# Side-chain requirements for a minibinder against the WRN helicase ATP-binding domain

A protein surface that mixes exposed hydrocarbon with polar groups poses a double problem: a binder must cover the nonpolar atoms while compensating the polar ones for the water they lose. The site considered here, on the helicase ATP-binding domain of the mouse bifunctional 3'-5' exonuclease/ATP-dependent helicase WRN, is of this kind. Its helices present leucine, valine and tyrosine side chains, and the adjoining loops offer hydroxyl, amide and backbone groups.

Target sequence: HSVLEERRDNVVVMATGYGKSLCFQYPPVYTGKIGIVISPLISLMEDQVLQLELSNVPACLLGSAQSKNILGDVKLGKYRVIYITPEFCSGNLDLLQQLDSSIGITLIAVDEAHCISEWGHDFRSSFRMLGSLKTALPLVPVIALSATASSSIREDIISCLNLKDPQ

Starting binder sequence: SRRDFVGYLNKNIAQAKADLRRLARELAEARRAGDKDREREAYDFYMQVGAVRRLAERMIRELRQ

In silico complex, binder last:
């Protein structure tokens, strides 16, 4: 599959939510490494974690109020897909660097990426802090996913996340 | 565990098949009503869900190798 082999940044625009989720859920299972998913919608992340757990695919939501058992299991490589908020990501880049060096991070997915753009309906300023991802984890591919992408929204996504040569 | 993810993919395929049946009905209804905007919307969704189904089936084949 080209995403796995090319290891390049991508912008994915799909109207169907479960189709987008497969794009970031499959590579960590295939590679045995970690997939990091950043989303503003805690309830949707909780729903996705539940669906993966019901299918015996290890996943968790890592947030500011998580138990120490979850964080320990994350560092031991128990989970294939780890969901975090943009705020958690920005405040914990060193944890992500540690996970990449020890276990390997196959990709970082920014779901609802239109929240980056002030041109969109759902602007979330916390998403603009994610620009340091490429600096902190320069070899990890970043994929941005949205149901919508006007030209201006797409340009804001690429610029803010510092995506290199995206499809 | 790849076998567990194959199960997850099969669940997604089942949901896609159900959505394709629903969208086919919505497309037929839009055509009967002469509502070209609904027809275009249903057709676009139908094609997108079909593509997701095919992608999931391909992923299953890749995991079984």
């Amino acid at each position: 599959h080209s995403v796995l082999e090319e290891r390049r940044d991508n912008v994915v625009v799909m109207a169907t939510g479960y189709g987008k989720s497969l794009c970031f859920q499959y590579p960590p299972v295939y590679t045995g490494k970690i997939g990091i998913v950043i989303s503003p919608l805690i309830s949707l992340m909780e729903d996705q974690v539940l669906q993966l757990e019901l299918s015996n695919v290890p996943a968790c939501l890592l947030g500011s109020a998580q138990s120490k058992n979850i964080l320990g299991d994350v560092k031991l490589g128990k989970y294939r897909v780890i969901y975090i908020t943009p705020e958690f990501c920005s405040g914990n880049l060193d944890l992500l660097q540690q996970l990449d060096s020890s276990i390997g991070i196959t990709l970082i997915a920014v779901d609802e990426a239109h929240c980056i753009s002030e041109w969109g309906h759902d602007f979330r300023s916390s998403f603009r802090m994610l620009g340091s991802l490429k600096t902190a984890l320069p070899l990890v591919p970043v994929i941005a996913l949205s149901a919508t992408a006007s030209s201006s929204i797409r340009e804001d996504i690429i610029s803010c996340l510092n995506l290199k040569d995206p499809q | 565990s790849r076998r567990d993810f194959v199960g997850y993919l099969n669940k997604n395929i089942a949901q896609a098949k159900a959505d394709l049946r629903r969208l086919a009905r919505e497309l037929a209804e839009a055509r009967r009503a002469g509502d070209k905007d609904r027809e275009r919307e249903a057709y676009d969704f139908y094609m997108q869900v079909g593509a997701v189904r095919r992608l999931a089936e391909r992923m299953i084949r890749e995991l079984r190798q």

The binder was a 65-residue protein that met the target with two helices. Each trial introduced a mutation into the template, meaning the best design up to that point, and was judged against it. All structures and outcomes came from a structure prediction model, so real binding may differ.

## Trial 1: Q48E

Binder Q48, in the second helix, formed a hydrogen bond to the backbone of target A15. Replacing it with glutamate gave a better predicted binder, which became the template. E48 lay against target M14, A15 and T16, with hydrogen bonds to the backbone of A15 and T16 and to the T16 hydroxyl. Binder V52 also reached target M14 and T16, and binder N12 met target L22. A carboxylate accepts hydrogen bonds through both oxygens, which probably suited the donors of this loop better than an amide did.

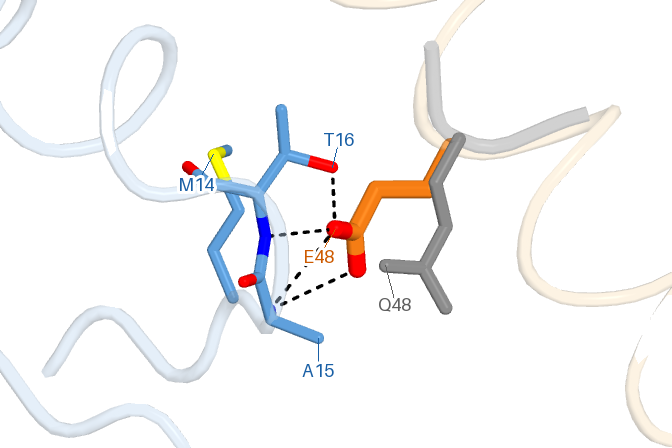
Q48E beside target M14, A15 and T16, with the old side chain in gray, the new one in orange and target residues in blue. Dashes in these pictures mark polar contacts in a single prediction; the discussion ignores those that don't recur across predictions.

## Trial 2: R2Y

At the start of the first helix, binder R2, hydrogen-bonded to the backbone of target Y30, was changed to tyrosine. The variant performed about the same in silico, and the template was kept. Tyrosine preserved the backbone bond and added contact with target V29, apparently an even exchange for what arginine had offered.

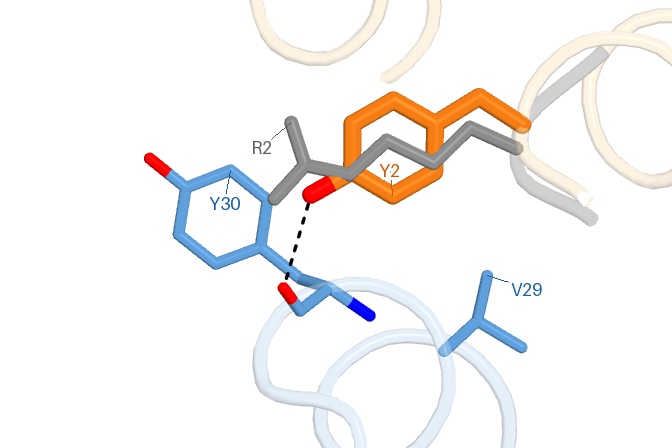
R2Y with target V29 and Y30.

## Trial 3: M59L

Leucine was substituted for binder M59, which rested on target L22 and Y26 from the second helix. This variant was predicted to bind far worse and was set aside. The model could not place it reliably on the target. Since leucine is also hydrophobic, the loss may have reflected shape, its branched end being shorter and less adaptable than that of methionine.

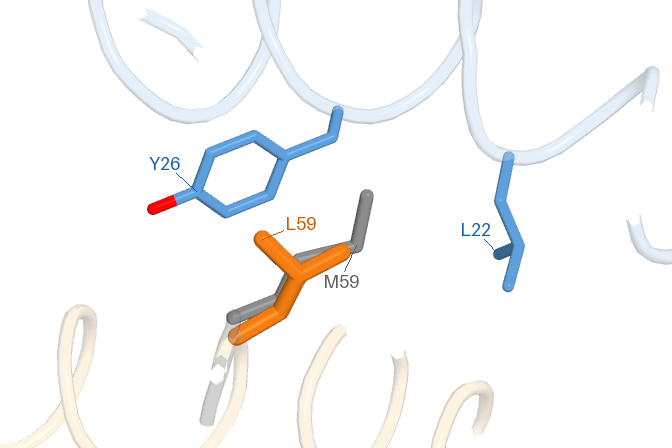
M59L with target L22 and Y26.

## Trial 4: V52H

Binder V52, in the second helix, touched target M14, T16, Y18 and G19, where a loop runs into a helix. Its mutation to histidine was expected to hurt, so valine stayed. H52 retained target Y18 and G19 and reached L22, but left M14 and T16. Binder F45 and E48 lost their packing against target A15, while contacts around target Y18 were redistributed. The larger, more polar ring probably disturbed the fit against the loop.

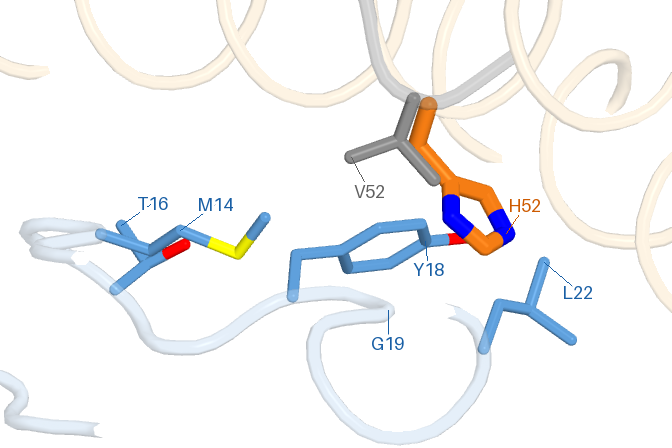
V52H among target M14, T16, Y18, G19 and L22.

## Trial 5: M59G

Binder M59, the partner of target L22 and Y26, was next changed to glycine. The result was a far poorer predicted binder and was not retained. No dependable complex emerged. Glycine would leave this hydrophobic patch uncovered, and its flexibility could also have weakened the second helix.

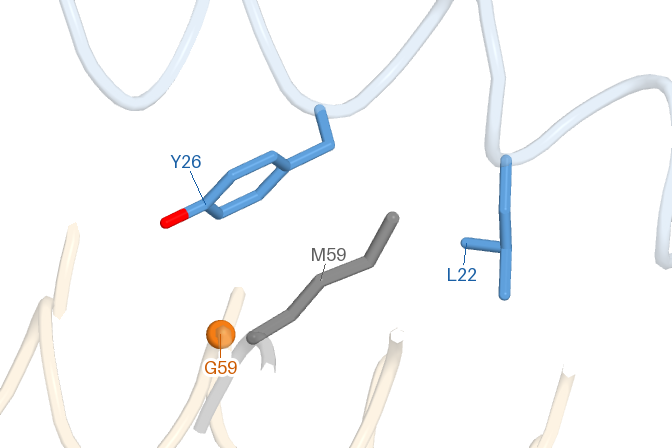
M59G with target L22 and Y26.

## Trial 6: Y8R

Binder Y8, in the first helix, lay among target L22, Q25, L52 and S55 and formed a hydrogen bond with Q25. With arginine in its place, the design was far less likely to bind, by the model, and tyrosine was kept. The variant's position on the target was uncertain. Arginine can form hydrogen bonds, but it would bring a charge into a partly nonpolar recess and probably could not reproduce the packing of the ring.

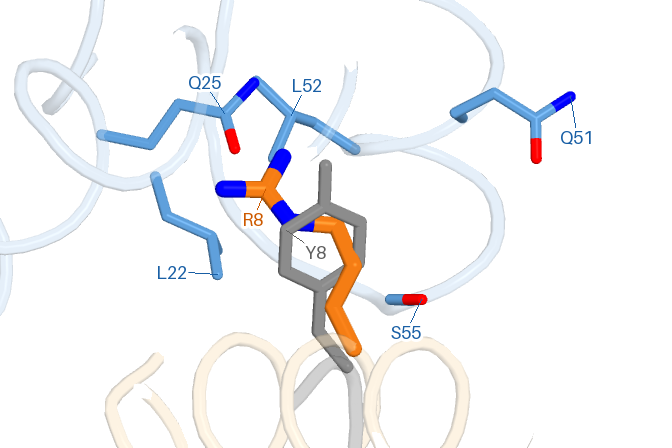
Y8R laid onto the template's pose, with target L22, Q25, Q51, L52 and S55.

## Trial 7: L55M

Binder L55, in the second helix, had no consistent contact with the target in the template and was mutated to methionine. The variant outperformed the template in silico and replaced it, giving Q48E+L55M. M55 reached target L22 and C23, and binder R2 gained packing against target Y30. The longer, unbranched side chain seemed to span a gap that leucine had left open.

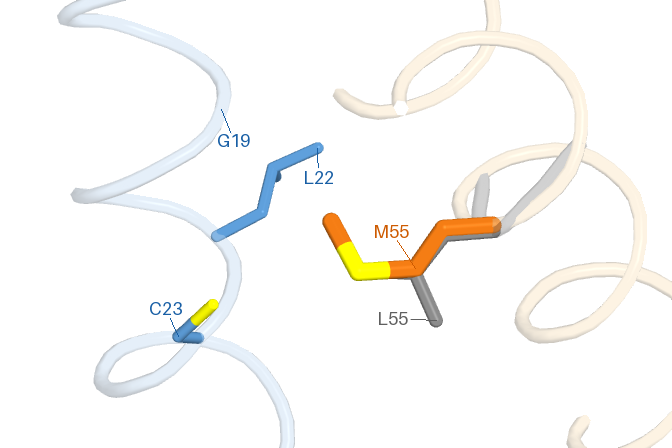
L55M with target G19, L22 and C23.

## Trial 8: F5L

The ring of binder F5, in the first helix, sat among target Q25, Y26, V29 and V57. Exchanging it for leucine was expected to hurt greatly, and the mutation was dropped. The prediction did not settle on a bound arrangement. Leucine probably lacked the reach and flat surface needed to fill this pocket.

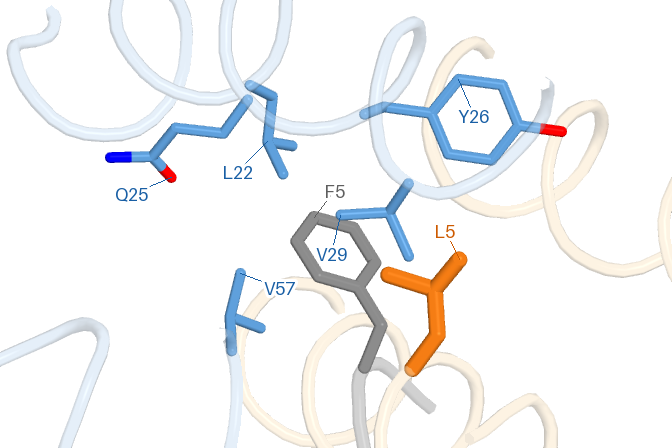
F5L among target L22, Q25, Y26, V29 and V57.

## Trial 9: F5Y

Tyrosine was then tried in place of binder F5, within the same pocket of target Q25, Y26, V29 and V57. It made a much poorer predicted binder, leaving the template unchanged. The ring kept its neighbours and binder D4 gained contact with target S55, but binder R2 lost its packing against target Y30, and binder K11 lost its hydrogen bond to target S55. Burying a hydroxyl without a partner may have been costly and may have shifted the helix.

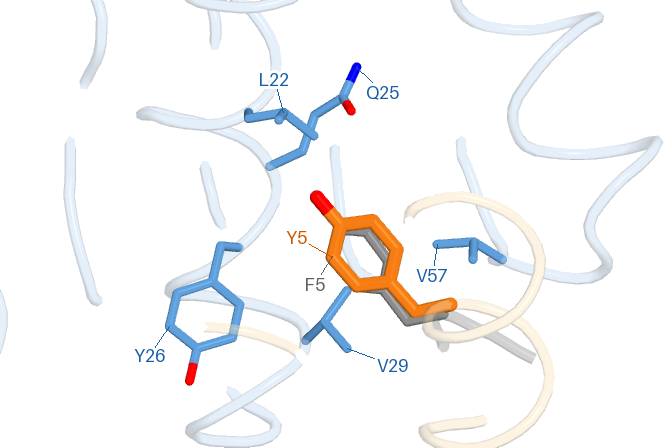
F5Y among target L22, Q25, Y26, V29 and V57.

## Trial 10: D4V

Binder D4, in the first helix, leaned against N56 in a target loop and was replaced by valine. This design was predicted to bind better, so D4V+Q48E+L55M became the template. V4 touched the same residue, and the contacts alone did not explain the gain. One possibility is that valine was easier to withdraw from water than a carboxylate with no salt bridge to the target.

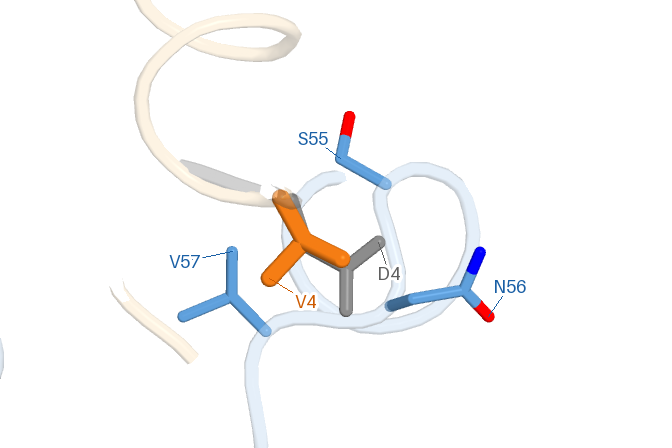
D4V with target S55, N56 and V57.

## Trial 11: E48M

Binder E48, which contacted target M14 and was hydrogen-bonded to target A15 and T16, was changed to methionine. By the model, binding became much less likely, and glutamate was retained. No trustworthy placement was obtained. Methionine has a similar reach but accepts hydrogen bonds poorly, suggesting that this loop needed a polar partner.

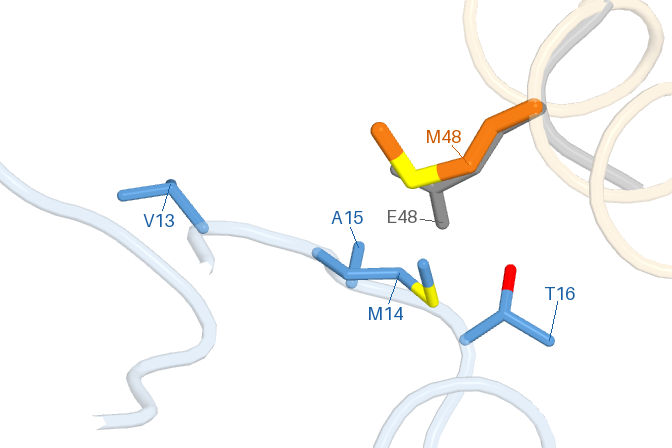
E48M laid onto the template's pose, with target V13, M14, A15 and T16.

## Trial 12: V52Y

Tyrosine replaced binder V52 at its contact with target M14, T16, Y18 and G19. The variant underperformed severely in silico and was discarded. Its bound geometry remained unresolved. Together with the histidine result, this suggested that the helix passed too close to target G19 to accommodate a ring comfortably.

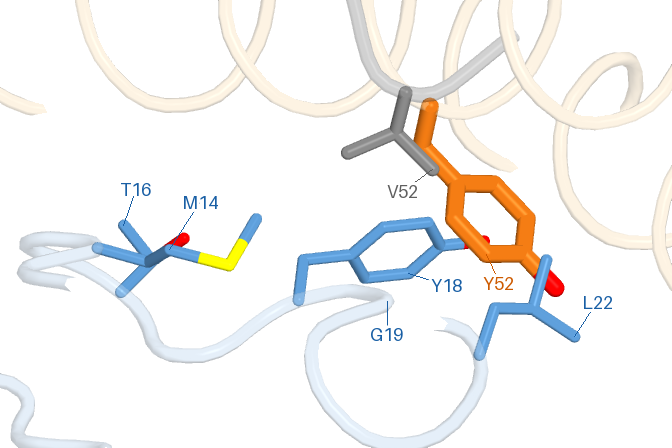
V52Y among target M14, T16, Y18, G19 and L22.

## Trial 13: L9M

Binder L9, in the first helix, rested against target L22 and was mutated to methionine. Predicted binding was far worse, so leucine stayed. With no reliable complex to inspect, the cause was unclear, although compact leucine may have fitted this space better than a longer, more mobile chain.

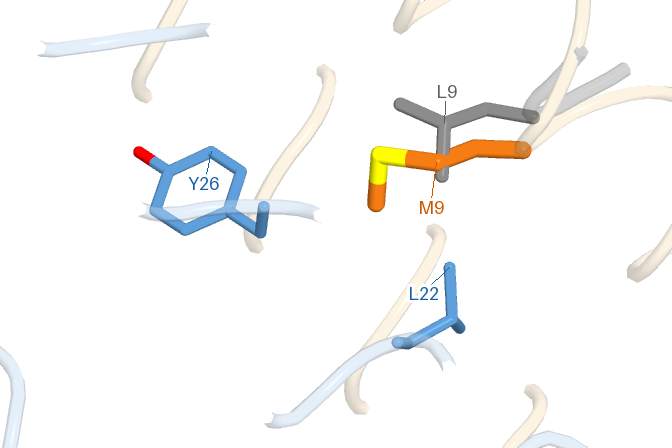
L9M with target L22 and Y26.

## Trial 14: M59W

Tryptophan was introduced at binder M59, over target L22 and Y26. The model rated this design far less likely to bind, and it was not carried forward. W59 still touched both residues and binder F45 gained contact with target T16, but binder M55 lost target L22. The bulky indole probably crowded its neighbour one helical turn away.

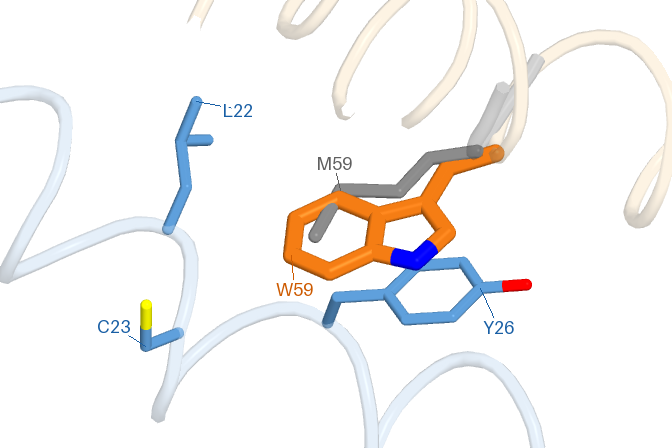
M59W with target L22, C23 and Y26.

## Trial 15: K11E

Binder K11, in the first helix, only grazed target Q51 and S55 in this template. Reversing its charge with glutamate gave a far poorer predicted binder, and lysine was kept. E11 brushed target S55, while binder V52 lost target M14 and T16. Such slight local contacts did not account for so large a loss, which may have involved altered electrostatics or a shift of the whole binder.

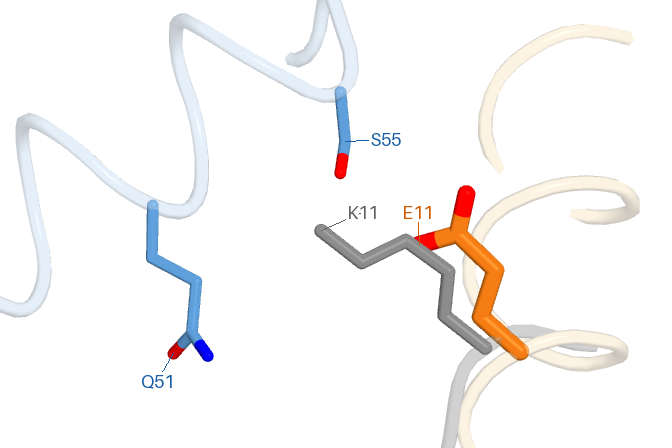
K11E with target Q51 and S55.

## Trial 16: S1I

Binder S1, just ahead of the first helix, made marginal contact with target V29 and R80 and was changed to isoleucine. The variant was predicted to bind much worse and was rejected. Nevertheless, I1 lay against target V29, P58 and R80, binder R58 formed a salt bridge with target E5, and binder E62 gained packing against target Y26. These added contacts left the outcome unexplained.

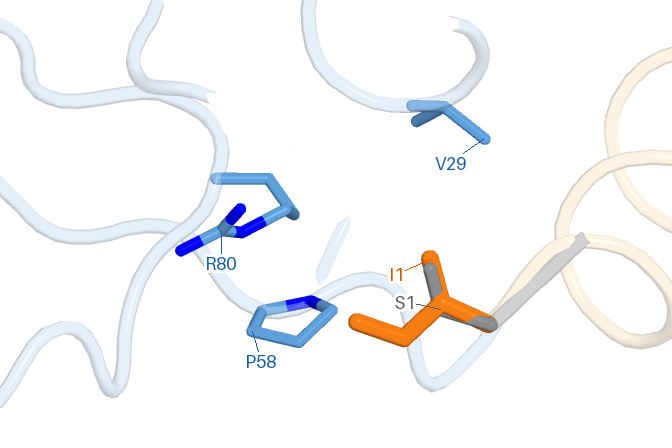
S1I with target V29, P58 and R80.

## Trial 17: N12F

Phenylalanine was substituted for binder N12, which touched target L22 from the first helix. The mutation was expected to hurt substantially, and asparagine remained. The model found no convincing docked arrangement. Although a ring would suit leucine chemically, there was probably too little room for one here.

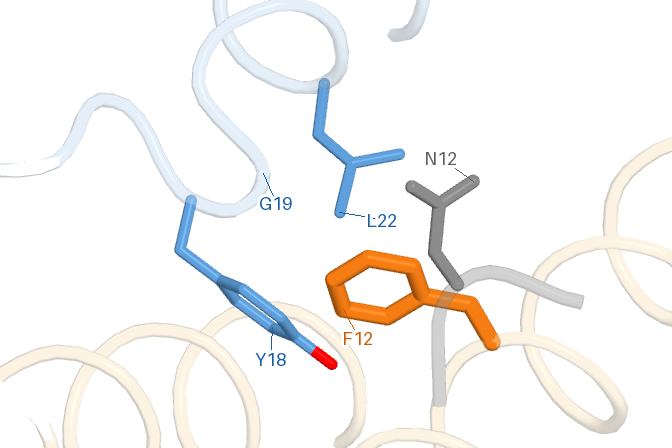
N12F with target Y18, G19 and L22.

## Trial 18: L9V

Binder L9, in contact with target L22, was changed to valine. This variant underperformed by a wide margin in silico, and the template stood. V9 scarcely reached target L22. Valine was probably too short, and the methionine result suggested that shape mattered as well as length.

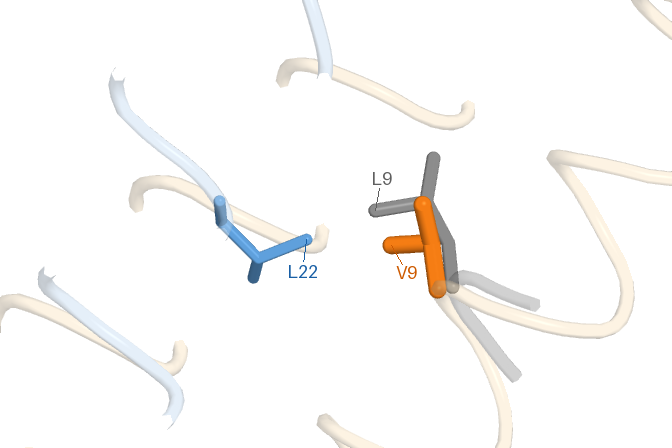
L9V with target L22.

## The final design: D4V+Q48E+L55M

The best design overall was D4V+Q48E+L55M. It was a far better predicted binder than the starting design, and its interface was modelled with confidence.

Final binder sequence: SRRVFVGYLNKNIAQAKADLRRLARELAEARRAGDKDREREAYDFYMEVGAVRRMAERMIRELRQ

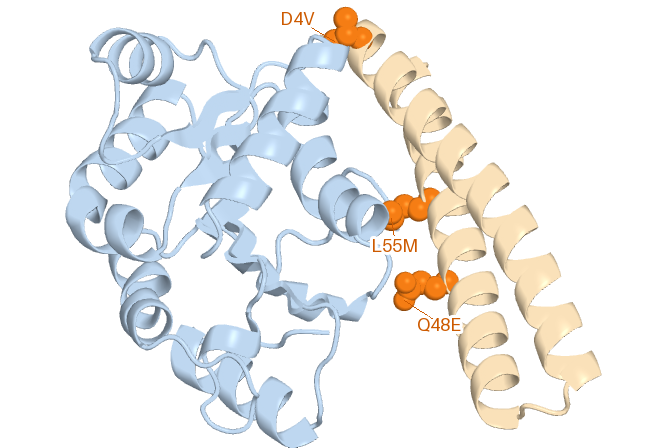
The final complex, with the target in pale blue, the binder in pale orange and the side chains of D4V+Q48E+L55M as orange spheres.

## What the target wants from a binder

The predictions favored a closely fitted hydrophobic surface around target L22 and Y26. On the binder's first helix, this meant phenylalanine at position 5, leucine at 9, and tyrosine at 8, where it both packed and formed a hydrogen bond to target Q25. On the second helix, flexible methionines were preferred at 55 and 59.

At the target loop from M14 to T16, the model favored a carboxylate at binder position 48, supported by a small valine at 52. Toward the edge of the binder's interface, valine was preferred to aspartate at 4 and lysine to glutamate at 11, while position 2 accepted arginine or tyrosine. Hydrogen bonds from binder D19 and E62 to target Y18 and Y26, respectively, were present in the final design but were not tested by mutation.

The predictions argued against rings at binder positions 12, 52 and 59, a hydroxyl at 5, arginine at 8, a nonpolar replacement at 48 and isoleucine at 1. Even conservative exchanges at 5, 9 and 59 carried large predicted costs, suggesting that these positions needed a particular shape as well as hydrophobicity.